Client: My target is a BRCT domain-containing protein from Candidatus Zambryskibacteria: MARSIIDWFADKENKKLFARLLKQIHILPVQSRASDRGALMGKSFVLTGTLEGMSREEAKEKIRELGGKVHESVSKNTDYVIYGRDPGEKFDKAKKLEVRILNEKEFSNMLG

The starting binder is this antibody Fv: VH: DVHLQESGPGLVKPSQSLSLTCYVTGYSITGNGEWTWIRQFPGNKLEWMGYINFIGYTAYNPSLKNRISITRDTSKNQFFLKLNSVTAEDTASYYCAARVNIDGEYRYYWGQGTTLTVSS VL: QIVLTQSPAIMSASPGEKVTLTCSASSTSLSGFFYWYQQKPGSSPKLWIYSTSNLASGVPARFSGSGSGTSYSLTISSLEAEDGASYFCHQSLSSYSTFGGGTKLEIK

Predicted complex (target, then binder):
């Protein structure tokens, strides 16, 4: 098993194929601007409160278009909680778990 | 695990820009985290300057907003501080630091710091 | 901007005494976005207590942290000579964080 893996990576053509795959993977998930597709790939969001400049459904759609996921509950693995007016217990839970909270303006700026 | 190391010139003349580099090992700056600059003045007062996060979003201390720029080079796993129009009041020890979520827990890592003096 | 106020600025105590350092926030509850750092002369600040009450790795059990709302404290149940240092509080609730002015703890 280990020798077969070593032999595979020693093959010049396989090294080229692997390098091409790494470039494609890096292009998709590591794009530097949030407006690029996949910029939020693998990142999870929770929304709370009332947004002023967009509906919650509009915000969810923007996150999903960039590869992000929207959840209804805050957990230790939530990347951001986006809050508007009168945020409820999700906001308090984010503070207890040290999950980064962003207001609507900060969220819009992050999206670019 | 996460290690941060500052590098910079040590001395800068007034009205010029200071530039510092933070070398990060043990973790990718695109994986997670807030990649941060903090300074400590003579007299020990600490000032948070700003960060660049894992997707490239920046946040700055409002007192520095017109002078500060934080950037990164993800291929080298490095991030940078540029502070324009420096004066003697910018003389401080400069630290890079990071707030990183590892396995559901936020952790804070600090570099050893580098002293930067602004003098004519 | 959230201002953190630490008092007193300088404190002296003898080994074996219970010591309490305080930090107050100007306007809002910090909850888990509150931290303590220990710094000895010539060294960088070291994370000492995170999320208000959790000890960082290697921190002796005689240290504890507590607080809620805008009032926070660091307590040393029985002071040791090695605890002489400056202690800083830190909040990172907003997009940009702030530090307290520090309390220098001197061992008699």

Where do they meet?

Consultant: VL gathers around target Lys95, Glu98, Arg100 and Glu106. VH shares Glu98 and Arg100 and extends over Leu40, Lys43, Tyr80 and Met110. Binder residues carry a VH or VL label, unlabelled ones are the target's, and numbering is sequential along each chain. However believable, these structures and binding effects are computed, not measured.

Client: What does the replacement VH p.Tyr57His do?

Consultant: Computed binding goes down sharply. VH Tyr57, in CDR-H2, rests against Asn109 and Met110 on a target helix. With histidine the complex cannot be modelled reliably, so a need for the larger, less polar ring is only an inference. The starting design remains the incumbent, meaning the best so far.

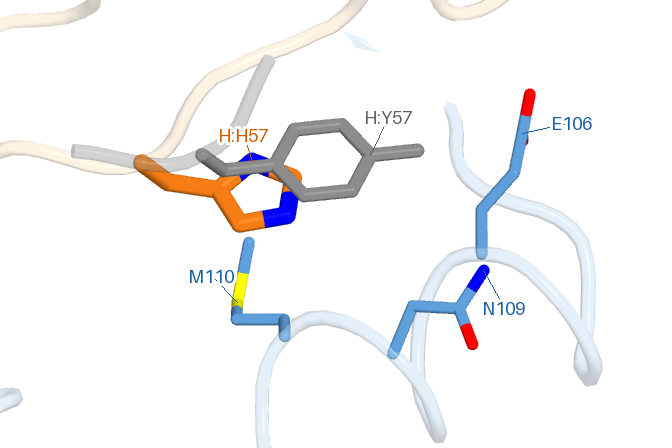
VH p.Tyr57His is shown with the old side chain gray, the new one orange, and target Glu106, Asn109 and Met110 blue. Throughout, dashed lines are the polar contacts of just the one model drawn; only those that persist from model to model count as bonds in the text.

Client: And VL p.Ser95Tyr?

Consultant: It underperforms in silico and is dropped. The CDR-L3 serine hydrogen-bonds to Glu106, whereas tyrosine just leans on it. Backbone hydrogen bonds from VH Gly31 to Lys43 and VL Leu93 to Arg100 also go, although VH Asn32 gains a bond to Asp79. A small hydroxyl side chain seems the better partner for this carboxylate.

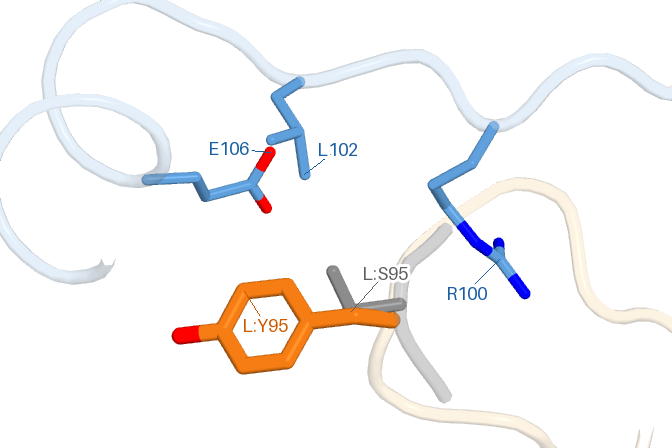
VL p.Ser95Tyr is shown with target Arg100, Leu102 and Glu106.

Client: How does VH p.Tyr106Leu fare?

Consultant: Computed binding is about level, so tyrosine stays. In CDR-H3, it lies against Glu98 and Val99. Leucine keeps only the Glu98 contact, while the VH Gly104 backbone gains a hydrogen bond to Asn77. The aromatic ring appears dispensable.

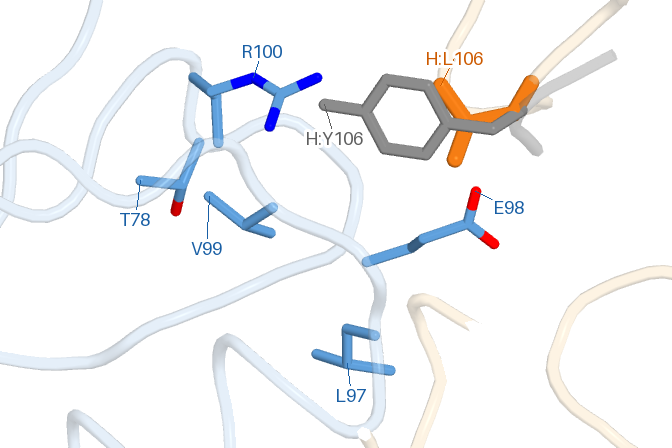
VH p.Tyr106Leu appears with target Thr78, Leu97, Glu98, Val99 and Arg100.

Client: What about VL p.Gly32Ser?

Consultant: The modelled interaction gets much weaker. This CDR-L1 glycine hydrogen-bonds to Lys95, backbone to backbone, and the serine variant has no dependable placement. Such a close approach may leave no room for a side chain, or may need backbone angles that favor glycine.

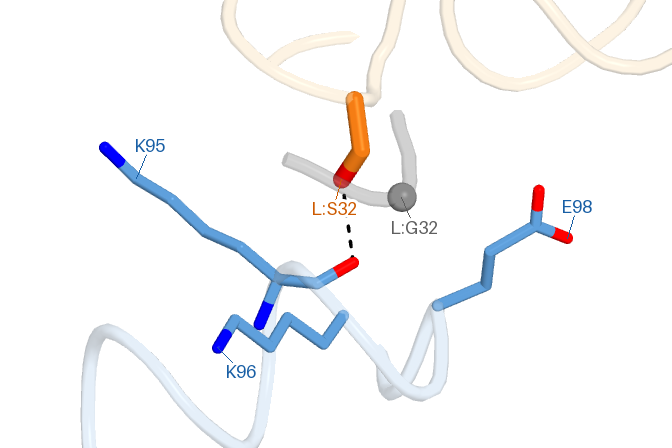
VL p.Gly32Ser is drawn with target Lys95, Lys96 and Glu98.

Client: The next step is VH p.Thr30Trp. What happens?

Consultant: It roughly ties in silico and is not kept. The CDR-H1 threonine only grazes Lys43, and tryptophan finds no lasting partner, while the VL Leu93 backbone loses its bond to Arg100. Extra bulk seems to offer little without a surface to cover.

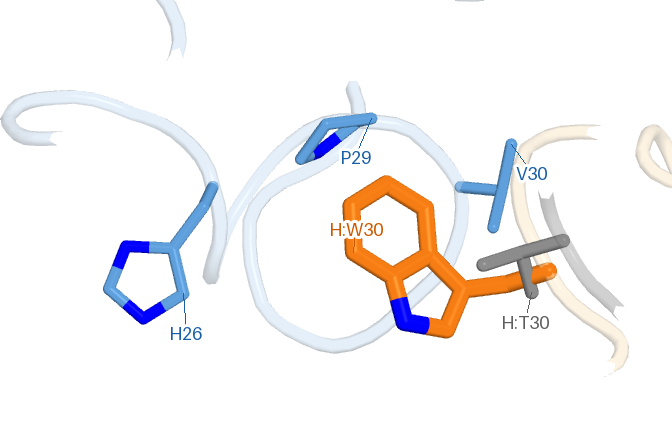
VH p.Thr30Trp is shown with target His26, Pro29 and Val30.

Client: And VL p.Ser94Phe?

Consultant: Computed binding goes up, making this the new incumbent. The CDR-L3 serine bonds to Arg100 through its backbone, so the side chain can change without sacrificing that link. Phenylalanine preserves it and adds packing against Ile101, and burying this nonpolar surface plausibly explains the gain.

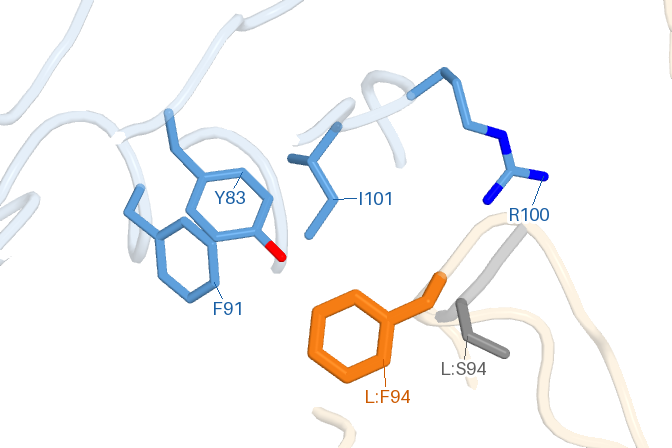
VL p.Ser94Phe appears with target Tyr83, Phe91, Arg100 and Ile101.

Client: On that background, what does VL p.Leu30Ile do?

Consultant: The modelled interaction gets weaker, so leucine stays. Either side chain merely brushes Lys95 from CDR-L1. Elsewhere, VH Glu105 loses a salt bridge to Lys76, but the local contacts do not explain why.

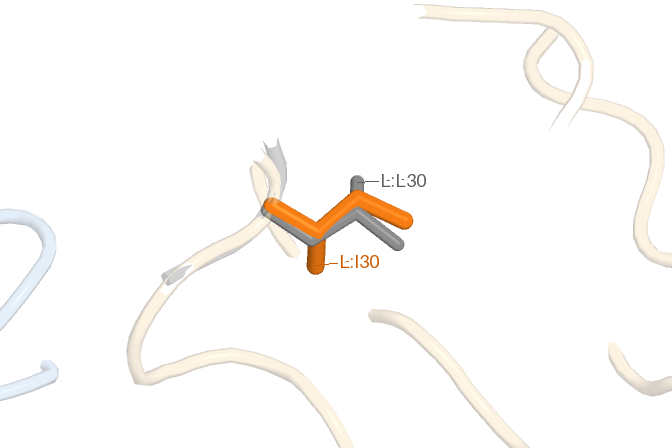
VL p.Leu30Ile is shown with no target residue near enough to draw.

Client: What about VH p.Glu34Lys?

Consultant: It underperforms badly in silico. The CDR-H1 glutamate forms a salt bridge with Arg100, and with lysine no trustworthy complex emerges. The likely cause is that reversing the charge turns attraction to the arginine into repulsion.

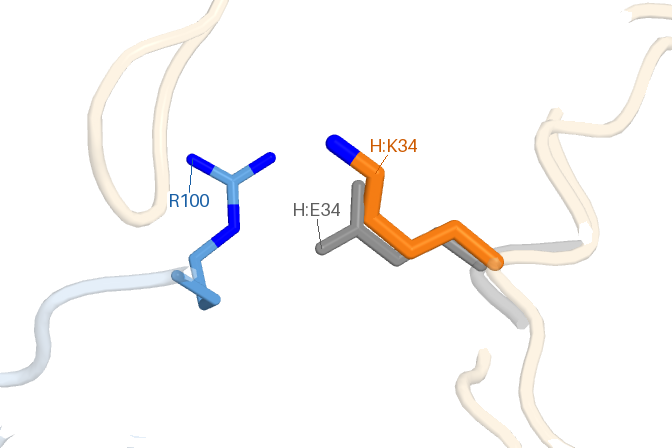
VH p.Glu34Lys is overlaid on the earlier design's pose, with target Arg100.

Client: How does VL p.Leu30Tyr compare?

Consultant: Computed binding goes far down. Leucine's contact with Lys95 is marginal, and the tyrosine variant's position is too uncertain to read. Since isoleucine also loses ground, leucine's shape may help support CDR-L1, whose neighboring residues hold the target.

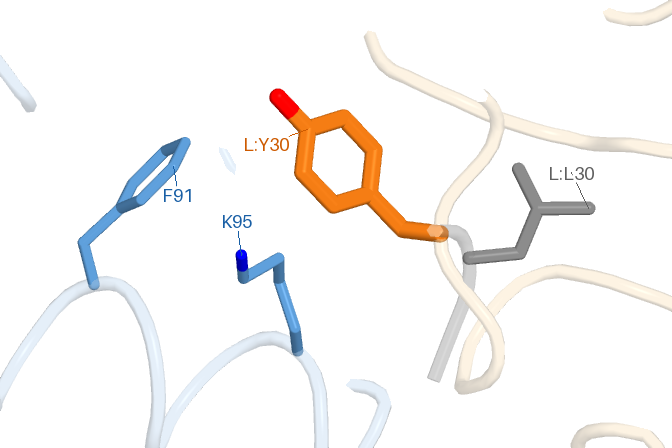
VL p.Leu30Tyr is drawn with target Phe91 and Lys95.

Client: And VH p.Gly56Asp?

Consultant: It outperforms the incumbent in silico and is carried forward with VL Phe94. Neither glycine nor aspartate steadily touches the target from this CDR-H2 position, but VH Asn32 gains a hydrogen bond to Asp79. The benefit may be indirect, perhaps through loop conformation.

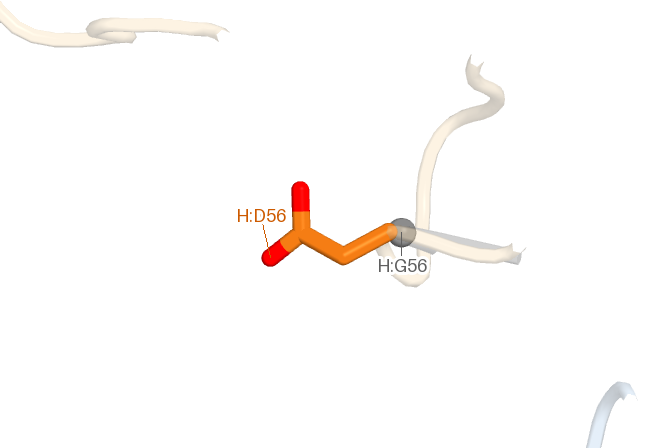
VH p.Gly56Asp is shown with no target residue near enough to draw.

Client: What comes of VH p.Tyr106His?

Consultant: The modelled interaction is essentially unchanged, and the incumbent stands. Here tyrosine bonds to the Thr78 backbone besides touching Glu98 and Val99. Histidine lies against Glu98 and bonds to that residue's backbone instead, while VL Ser31 loses its bond to the Lys96 backbone. These changes appear to balance.

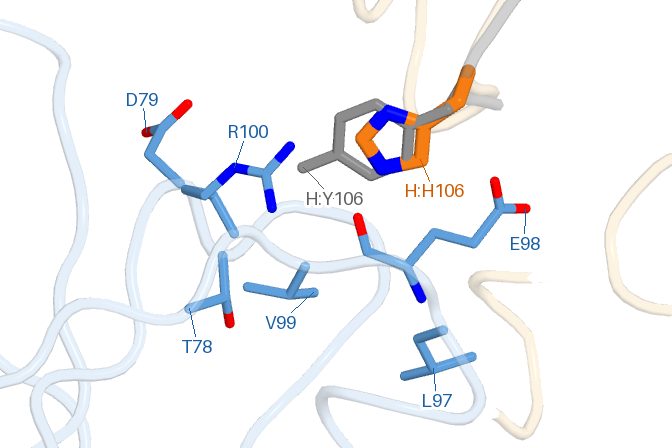
VH p.Tyr106His appears with target Thr78, Asp79, Leu97, Glu98, Val99 and Arg100.

Client: And VH p.Tyr106Ser?

Consultant: Computed binding goes down. Serine still touches Glu98 but gives up Thr78 and Val99. Hydrogen bonds from VH Asn101 to the Lys76 backbone and VL Ser31 to the Lys96 backbone also disappear. As leucine and histidine are tolerated, this position seems to need some bulk more than a particular ring.

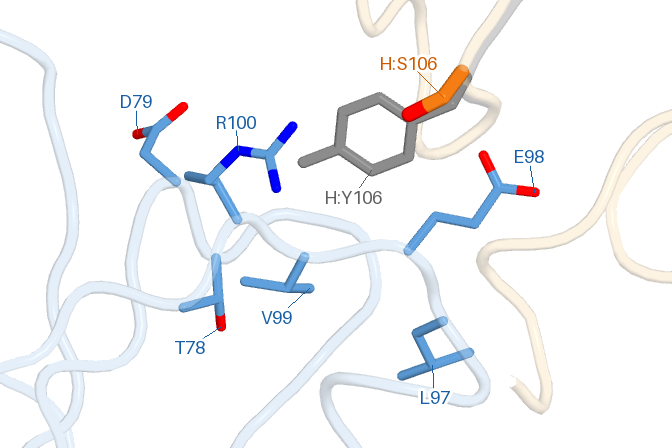
VH p.Tyr106Ser appears with target Thr78, Asp79, Leu97, Glu98, Val99 and Arg100.

Client: What does VL p.Leu93Gly do?

Consultant: The modelled interaction gets stronger, and the replacement joins the incumbent. The CDR-L3 leucine contacts Lys95 and Ile101 and bonds through its backbone to Arg100, which glycine only skims. Around it, however, VH Arg99 settles against Arg100, VL Ser31 moves its packing from Lys95 to Ile101, and VL Leu30 takes over from VL Ser29 in backbone bonding to Lys95. VH Asn53 loses its bond to Tyr80. Removing the side chain may let the interface reseat more favorably.

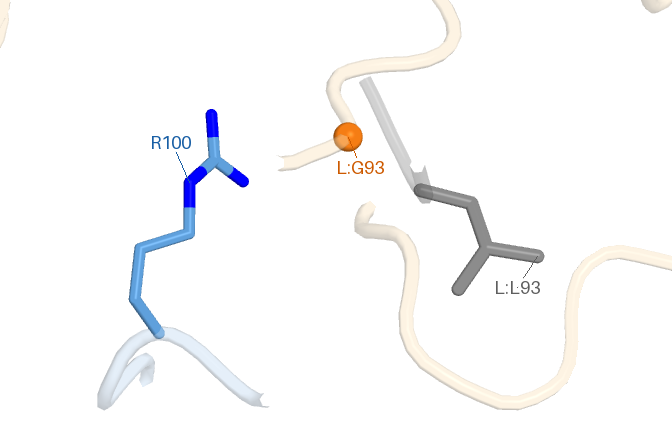
VL p.Leu93Gly is shown with target Arg100, the old binder overlaid on the new pose.

Client: How about VL p.Ser92Glu?

Consultant: It underperforms by a wide margin in silico. This CDR-L3 serine hydrogen-bonds to Arg100 through both backbone and side chain. Glutamate might look like a natural partner for arginine, yet it yields no reliable arrangement. It may be too long for the space.

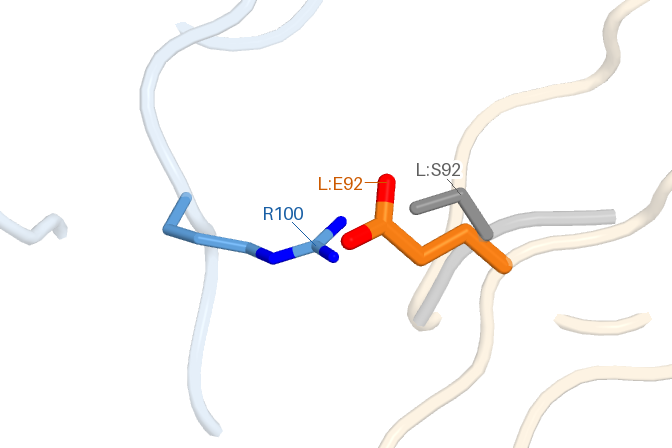
VL p.Ser92Glu is overlaid on the earlier design's pose, with target Arg100.

Client: And VH p.Arg99Lys?

Consultant: Computed binding hardly moves, so arginine stays. Both residues bond from CDR-H3 to the Glu98 backbone and put positive charge near Arg100. Lysine adds a salt bridge to Glu98 but loses the packing against Arg100, and VL Tyr50 replaces VL Ser51 in resting on Glu98. It looks like an even trade.

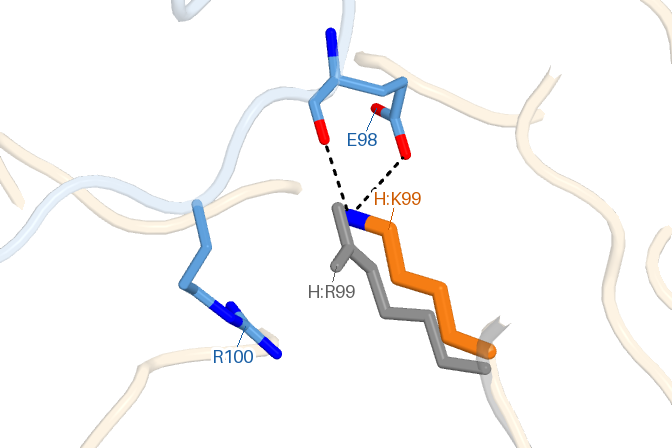
VH p.Arg99Lys is drawn with target Glu98 and Arg100.

Client: What happens in the step with VH p.Asn53Ile?

Consultant: It performs about equally in silico and is not adopted. The CDR-H2 asparagine now scarcely reaches Tyr80 and Met110. Isoleucine packs against Met110, and VL Ser31 picks up Phe91. That may be offset by VH Asn32 losing its Asp79 packing and Tyr80 hydrogen bond, and VH Arg99 its Arg100 packing.

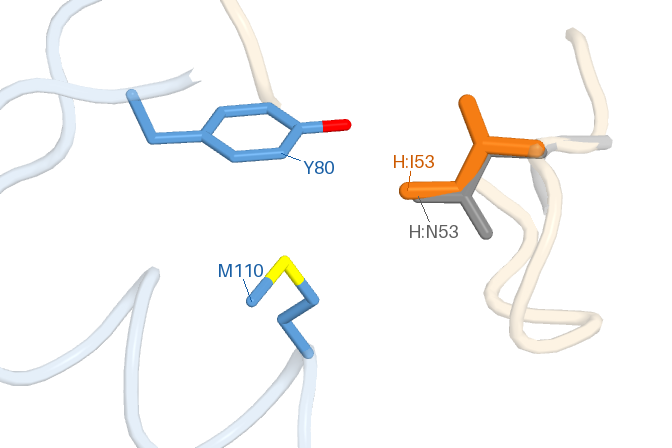
VH p.Asn53Ile is shown with target Tyr80 and Met110.

Client: Which design is best overall?

Consultant: The one combining VL p.Ser94Phe, VH p.Gly56Asp and VL p.Leu93Gly: VH: DVHLQESGPGLVKPSQSLSLTCYVTGYSITGNGEWTWIRQFPGNKLEWMGYINFIDYTAYNPSLKNRISITRDTSKNQFFLKLNSVTAEDTASYYCAARVNIDGEYRYYWGQGTTLTVSS VL: QIVLTQSPAIMSASPGEKVTLTCSASSTSLSGFFYWYQQKPGSSPKLWIYSTSNLASGVPARFSGSGSGTSYSLTISSLEAEDGASYFCHQSGFSYSTFGGGTKLEIK

It far outperforms the start in silico, with a confidently predicted interface. VL Phe94 now sits against Tyr80, Arg100, Leu102, Glu106 and Met110, rather than Ile101.

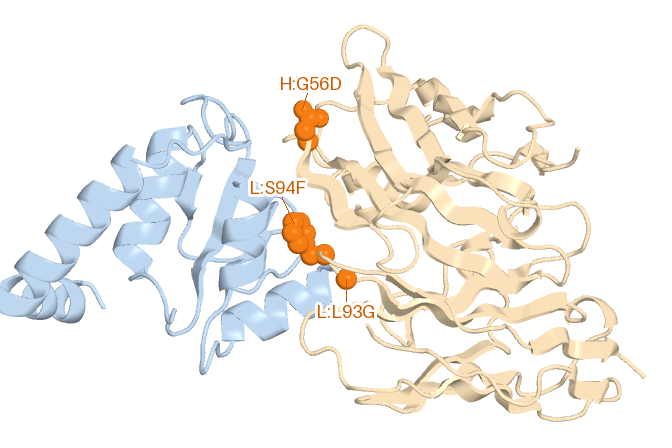
The whole final complex is shown with the target pale blue, the binder pale orange, and side chains differing from the start as orange spheres.

Client: So what does this target want from a binder?

Consultant: The predictions favor surrounding Arg100 with an acid at VH 34 and a small hydrogen-bonding serine at VL 92, with glycine at VL 93 and a hydrophobic ring at VL 94. They favor serine at VL 95 for Glu106, tyrosine at VH 57 for Asn109 and Met110, and VL Leu30 and VL Gly32 for backbone bonds to Lys95. Glu98 is held by VL Phe33, VL Tyr35, VL Ser51, a basic residue at VH 99 and a reasonably bulky one at VH 106. Aspartate at VH 56 appears to help indirectly.

They argue against reversing the charge at VH 34, enlarging VL Gly32, VL Ser92 or VL Ser95, putting histidine at VH 57, shrinking VH 106 to serine, or exchanging VL Leu30 for isoleucine or tyrosine.